# Nanobody swaps against a Pseudomonas metalloprotease inhibitor

The target was an AprI/Inh family metalloprotease inhibitor from the Pseudomonas chlororaphis group. The nanobody's site lay across several of its strands and the adjoining loops. All structures were modeled, and every statement about binding is a prediction drawn from those models, with nothing measured.

Target sequence: MTPHTLSCKTATWLLATLTIFYGALTMASSLRLADPSELVGHWQLQQAADPANGCTLDLLQNAALGDGAECLSKWIGEAAVGWFPEPDGIAITGREGSKVIFFSRQKDGLYEARLKSDGLIVLQRAAN

Starting nanobody: QVQLVESGGGLVQAGGSLRLSCAASGASIDDFLMTWFRQAPGKEREFVAAVLHNGISTTYLPSVKGRFTISRDNAKNTVYLQMSSLKPEDTAVYYCGGIDFRRVTPGGLKTYWGQGTQVTVSS

Residues are numbered sequentially along each chain, without an antibody numbering scheme. At the start, the binder's CDR2 lay against target Gln106, Glu112, Arg114, Asp118 and Leu120, while CDR3 reached Gln46, Leu110, Val122 and Gln124. Aromatic framework residues covered the target loop holding Ala48, Ala49 and Pro51.

## Thr58 to Asp

Swapping Thr58 to Asp in CDR2 was predicted to impair binding severely. The threonine's backbone had hydrogen-bonded to target Arg114. An aspartate might seem a natural partner for arginine, but the candidate could not be placed reliably on the target, so the cause remained unclear. Thr58 stayed.

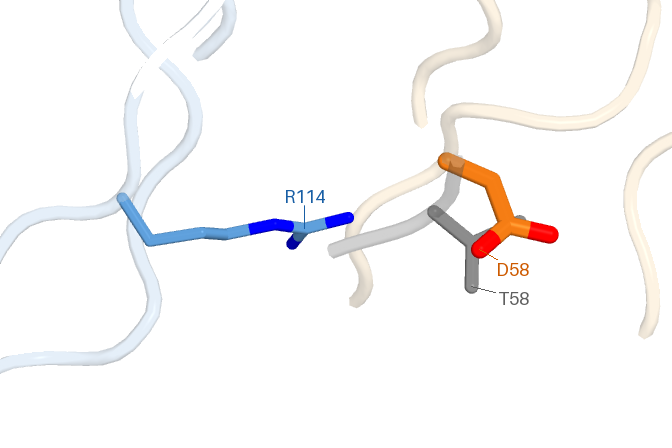
Thr58 to Asp, with the old side chain in gray, the new one in orange and target Arg114 in blue. The close-ups each come from a single predicted structure, whose polar contacts are dashed; some don't hold up in repeat predictions, and the text doesn't count them.

## Arg102 to Ser

Arg102 to Ser, in CDR3, left computed binding about level. The arginine had no lasting partner, and serine only grazed target Gln124, suggesting that this side chain mattered little. Elsewhere, binder Val104 met target Ala126, while binder Trp113 left target Pro51. The swap was not kept.

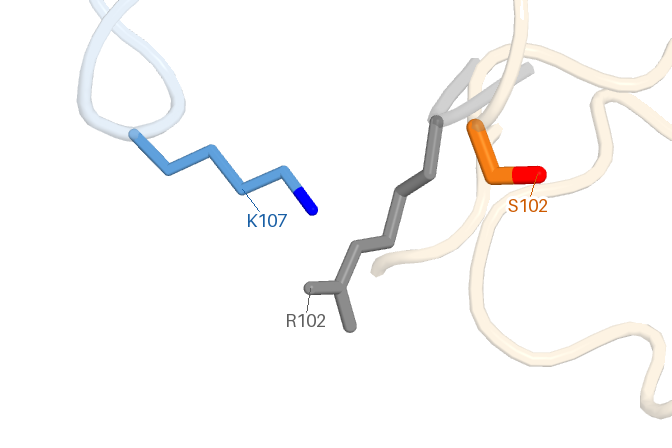
Arg102 to Ser, shown with target Lys107.

## Leu52 to Phe and Leu109 to Ile

The candidate combining Leu52 to Phe in CDR2 with Leu109 to Ile in CDR3 scored far below the start. The leucines had rested against target Glu112 and Gln46, respectively, and no dependable arrangement emerged after the swaps. Either a rigid ring or a branch close to the backbone could have spoiled the fit. Both were dropped.

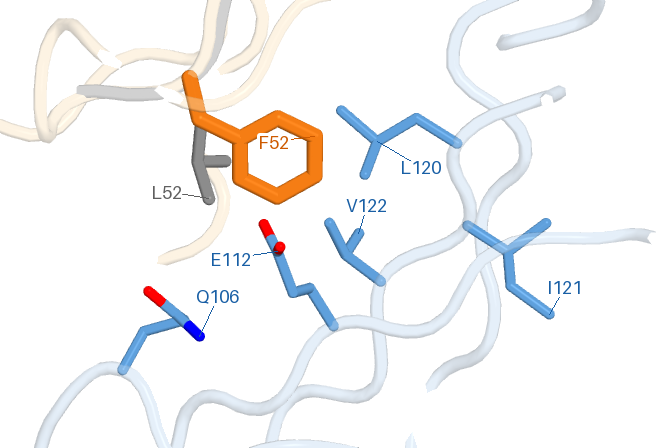
Leu52 to Phe, laid onto the earlier design's pose, with target Gln106, Glu112, Leu120, Ile121 and Val122.

## Leu33 to Phe

Computed binding went down sharply with Leu33 to Phe in CDR1. Leucine had sat against target Ala48, and the model gave no trustworthy placement with phenylalanine. The ring may have been too bulky for that space. The starting nanobody remained the best design so far.

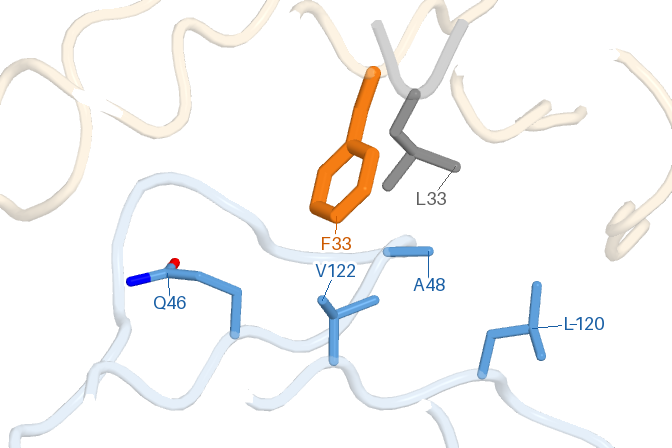
Leu33 to Phe, with target Gln46, Ala48, Leu120 and Val122.

## Leu52 to Met and His53 to Phe

Together, Leu52 to Met and His53 to Phe in CDR2 were predicted to improve binding. Methionine kept leucine's contact with target Glu112 and also reached Leu120 and Val122, a nonpolar patch suited to its flexible chain. Histidine had only skimmed target Gln106, Lys107 and Leu110, whereas phenylalanine settled onto Leu110.

Binder Ile99 and Thr111 gained contacts with target Gln46 and Pro51, respectively, while binder Asn54 lost its hydrogen bond to target Gln106. Broader hydrophobic packing probably explained the gain, though this candidate could not separate the swaps. Both were carried forward.

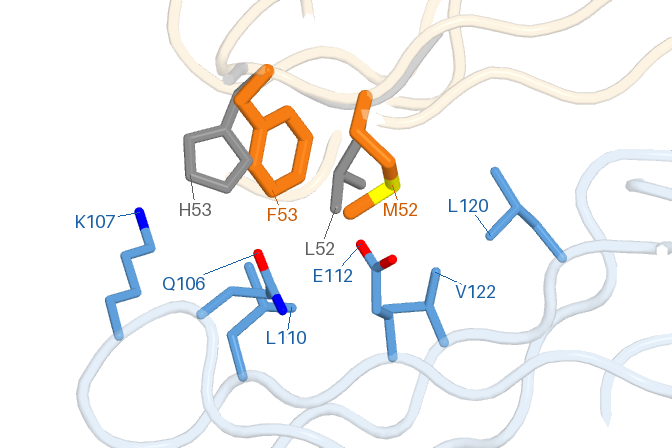
Leu52 to Met and His53 to Phe, with target Gln106, Lys107, Leu110, Glu112, Leu120 and Val122.

## Leu33 to Met and Leu109 to Thr

Pairing Leu33 to Met with Leu109 to Thr was predicted to be harmless, with no advantage over the best design so far. Methionine held target Ala48 and added Val122, but the shorter threonine loosened the contact with target Gln46. The new contacts of binder Ile99 and Thr111 also disappeared. Gains and losses may have canceled, and neither swap was kept.

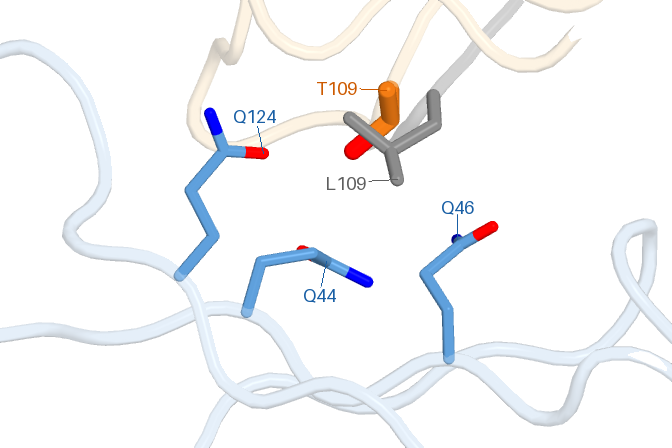
Leu109 to Thr, with target Gln44, Gln46 and Gln124.

## Met52 to Ser

Met52 to Ser was predicted to be very harmful. Methionine had spanned target Glu112, Leu120 and Val122, while serine scarcely reached the first two. Binder Ile99 and Thr111 again lost their added contacts. A small polar side chain apparently could not cover this patch, and Met52 stayed.

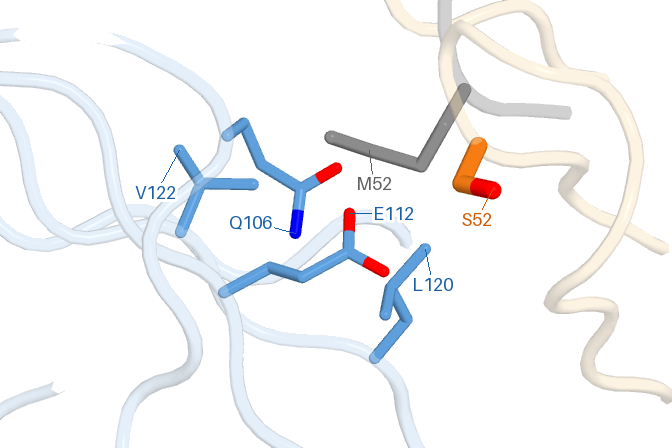
Met52 to Ser, with target Gln106, Glu112, Leu120 and Val122.

## Leu109 to Gln

With Leu109 to Gln, computed binding went up. Leucine had simply leaned on target Gln46. Glutamine hydrogen-bonded to that residue through its own backbone and lay against target Gln124, plausibly a better match for this amide-rich surface.

Binder Val104 also reached target Arg125 and Ala127. In exchange, binder Phe37 left target Pro51, binder Ile99 left target Gln46, and binder Phe101 lost its backbone hydrogen bond to target Gln124. This became the best design so far.

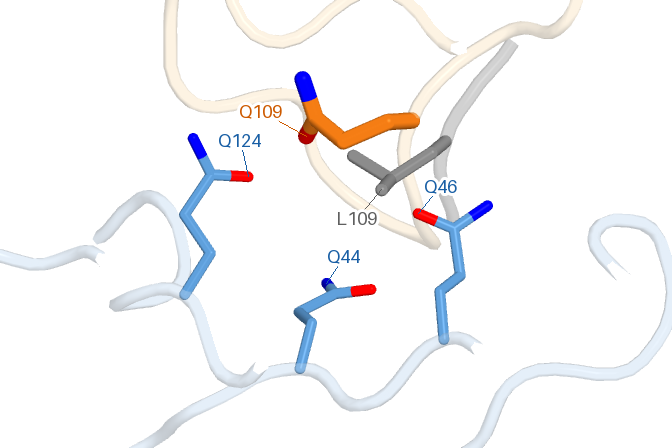
Leu109 to Gln, with target Gln44, Gln46 and Gln124.

## Phe101 to Leu

The candidate carrying Phe101 to Leu in CDR3 scored above the best design so far. Phenylalanine had covered target Leu110, Val122 and Gln124. Leucine gave up Val122 but restored the backbone hydrogen bond to Gln124, and binder Gln109 bonded to that same residue.

Binder Phe37 returned to target Pro51, binder Val104 traded target Arg125 and Ala127 for Gln44, and binder Met52 left target Glu112. The smaller side chain may have let CDR3 settle into better hydrogen-bonding geometry. Leu101 was carried forward.

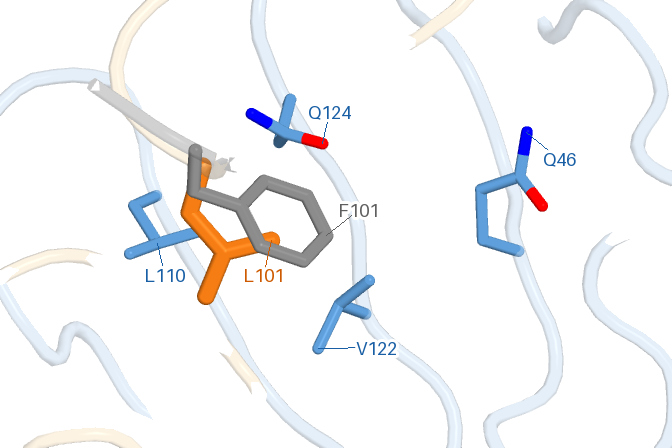
Phe101 to Leu, with target Gln46, Leu110, Val122 and Gln124.

## Phe53 to His

Returning Phe53 to His made little difference to computed binding. Phenylalanine had by now lain against target Gln106, Lys107 and Leu110, while histidine only brushed Gln106 and Leu110. That packing therefore seemed dispensable, pointing to Met52 as the likelier source of the earlier paired gain. Phe53 was retained.

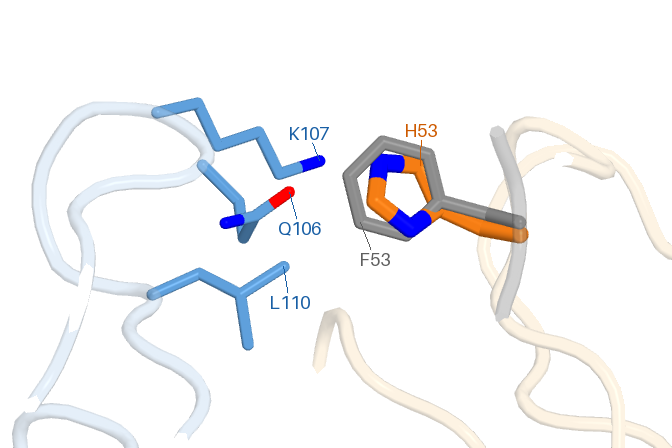
Phe53 to His, with target Gln106, Lys107 and Leu110.

## Arg103 to Val

Arg103 to Val, in CDR3, was predicted to be harmless. Arginine had made only glancing contact with target Gln124, and valine found no consistent partner, as expected for a position at the margin of the interface. The swap was not adopted.

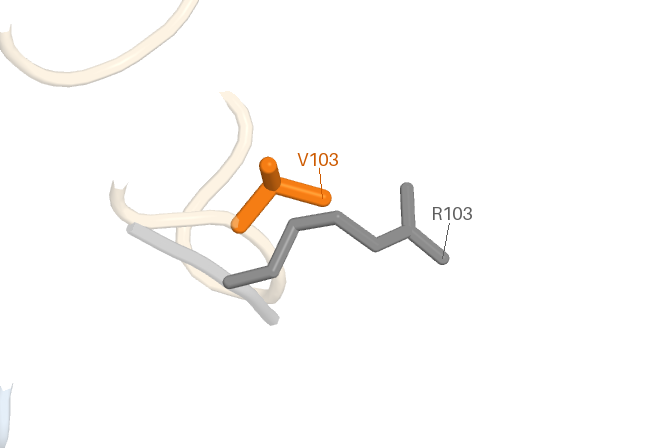
Arg103 to Val, with no target residue near enough to be drawn.

## Val104 to Gln and Gln109 to Tyr

Computed binding went down steeply when Val104 to Gln and Gln109 to Tyr were combined in CDR3. Valine had nestled against target Gln44, Gln124 and Ala126. Its replacement lay along Ala126 and Ala127 and hydrogen-bonded to the target backbone at Arg125 and Ala127.

Tyrosine covered target Gln44, Gln46 and Gln124 and kept a hydrogen bond to Gln124, but lost the one to Gln46. That loss or the extra bulk may have mattered, yet the plentiful contacts did not explain so large a drop. Neither swap could be blamed alone, and both were discarded.

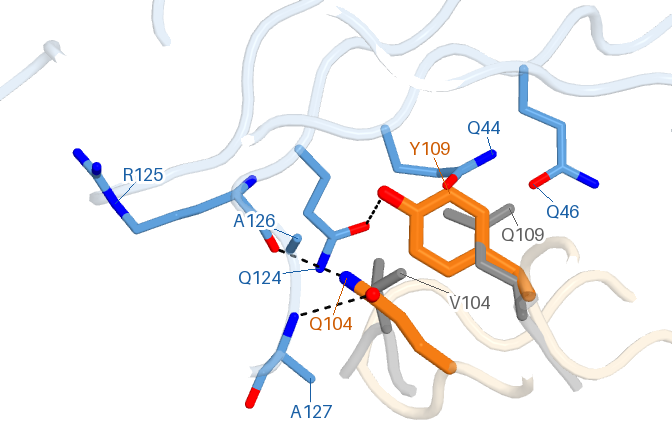
Val104 to Gln and Gln109 to Tyr, with target Gln44, Gln46, Gln124, Arg125, Ala126 and Ala127.

## Ala50 to Ser

Ala50 to Ser, in CDR2, was predicted to impair binding. Both residues made only faint contact with target Ala48, and serine also grazed Leu120. Binder Met52 and Thr59 came off target Leu120, and Thr59 lost its hydrogen bond to the backbone of target Asp118.

Binder Leu33 picked up Leu120, and binder Ser57 and Thr59 bonded to target Arg114, apparently without compensating. The added hydroxyl may have shifted CDR2 on the nonpolar patch. Ala50 stayed.

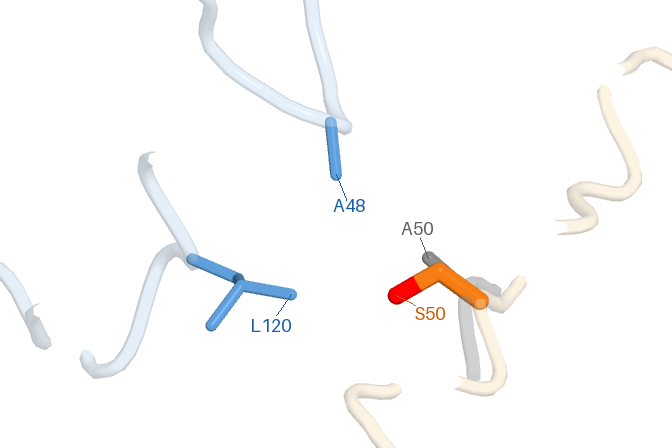
Ala50 to Ser, with target Ala48 and Leu120.

## Ser57 to Gly

The candidate with Ser57 to Gly in CDR2 scored about level with the best design so far. Serine's hydrogen bond to target Glu112 vanished, and binder Gln109 lost its packing against target Gln46 and its bond to Gln124. New contacts from binder Leu101, Arg102 and Lys110 to target Val122, Gln124 and Gln46, respectively, may have offset this. Ser57 was retained.

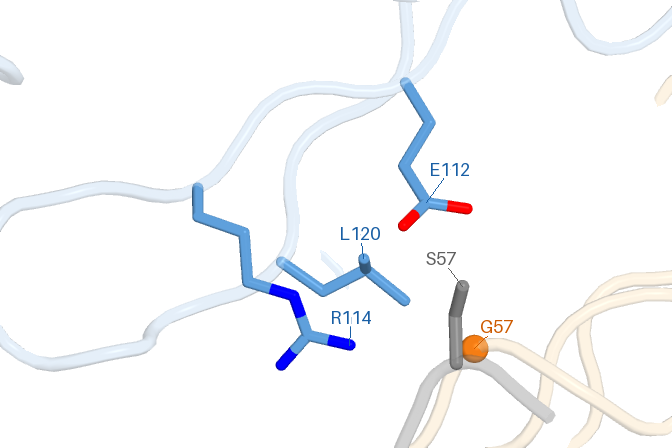
Ser57 to Gly, with target Glu112, Arg114 and Leu120.

## Asp31 to Leu

Asp31 to Leu, in CDR1, was predicted neither to improve nor to impair binding. A salt bridge with target Lys107 gave way to a marginal contact. Charge pairs exposed to water often contribute little, which may have been the case here. Asp31 stayed.

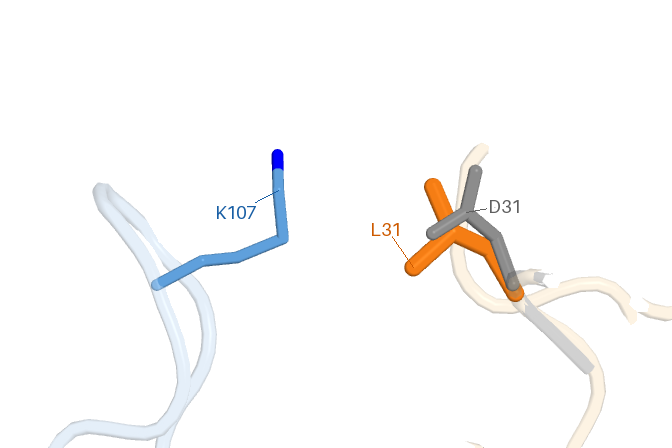
Asp31 to Leu, with target Lys107.

## The resulting design

The best design overall carried Leu52 to Met, His53 to Phe, Phe101 to Leu and Leu109 to Gln. Its predicted binding was far better than the start's, and its interface was modeled with confidence.

Final nanobody: QVQLVESGGGLVQAGGSLRLSCAASGASIDDFLMTWFRQAPGKEREFVAAVMFNGISTTYLPSVKGRFTISRDNAKNTVYLQMSSLKPEDTAVYYCGGIDLRRVTPGGQKTYWGQGTQVTVSS

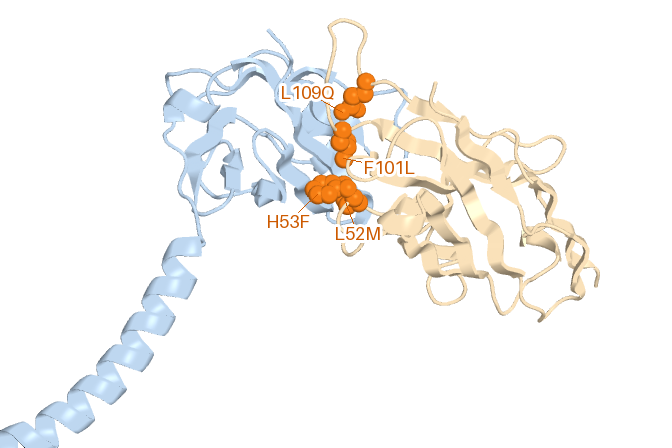
The whole final complex, with the target in pale blue, the binder in pale orange and the side chains that differ from the start as orange spheres.

## What this target wants from a binder

In CDR2, the predictions favored hydrophobic cover over target Leu120, supplied by a flexible methionine at binder position 52 alongside Thr59. In CDR3, they favored a medium-sized leucine at 101 against target Leu110 and a polar glutamine at 109, with hydrogen bonds to target Gln46 and Gln124. Binder Leu33, Phe37, Phe47 and Ile99 covered the target loop from Ala48 to Pro51, though only Leu33 was varied.

Binder positions 31, 53, 57, 102 and 103 each tolerated the single swap tried. The predictions argued against phenylalanine at 33, serine at 50 or 52, and aspartate at 58. They also disfavored Phe52 with Ile109 and Gln104 with Tyr109, each judged only as a pair.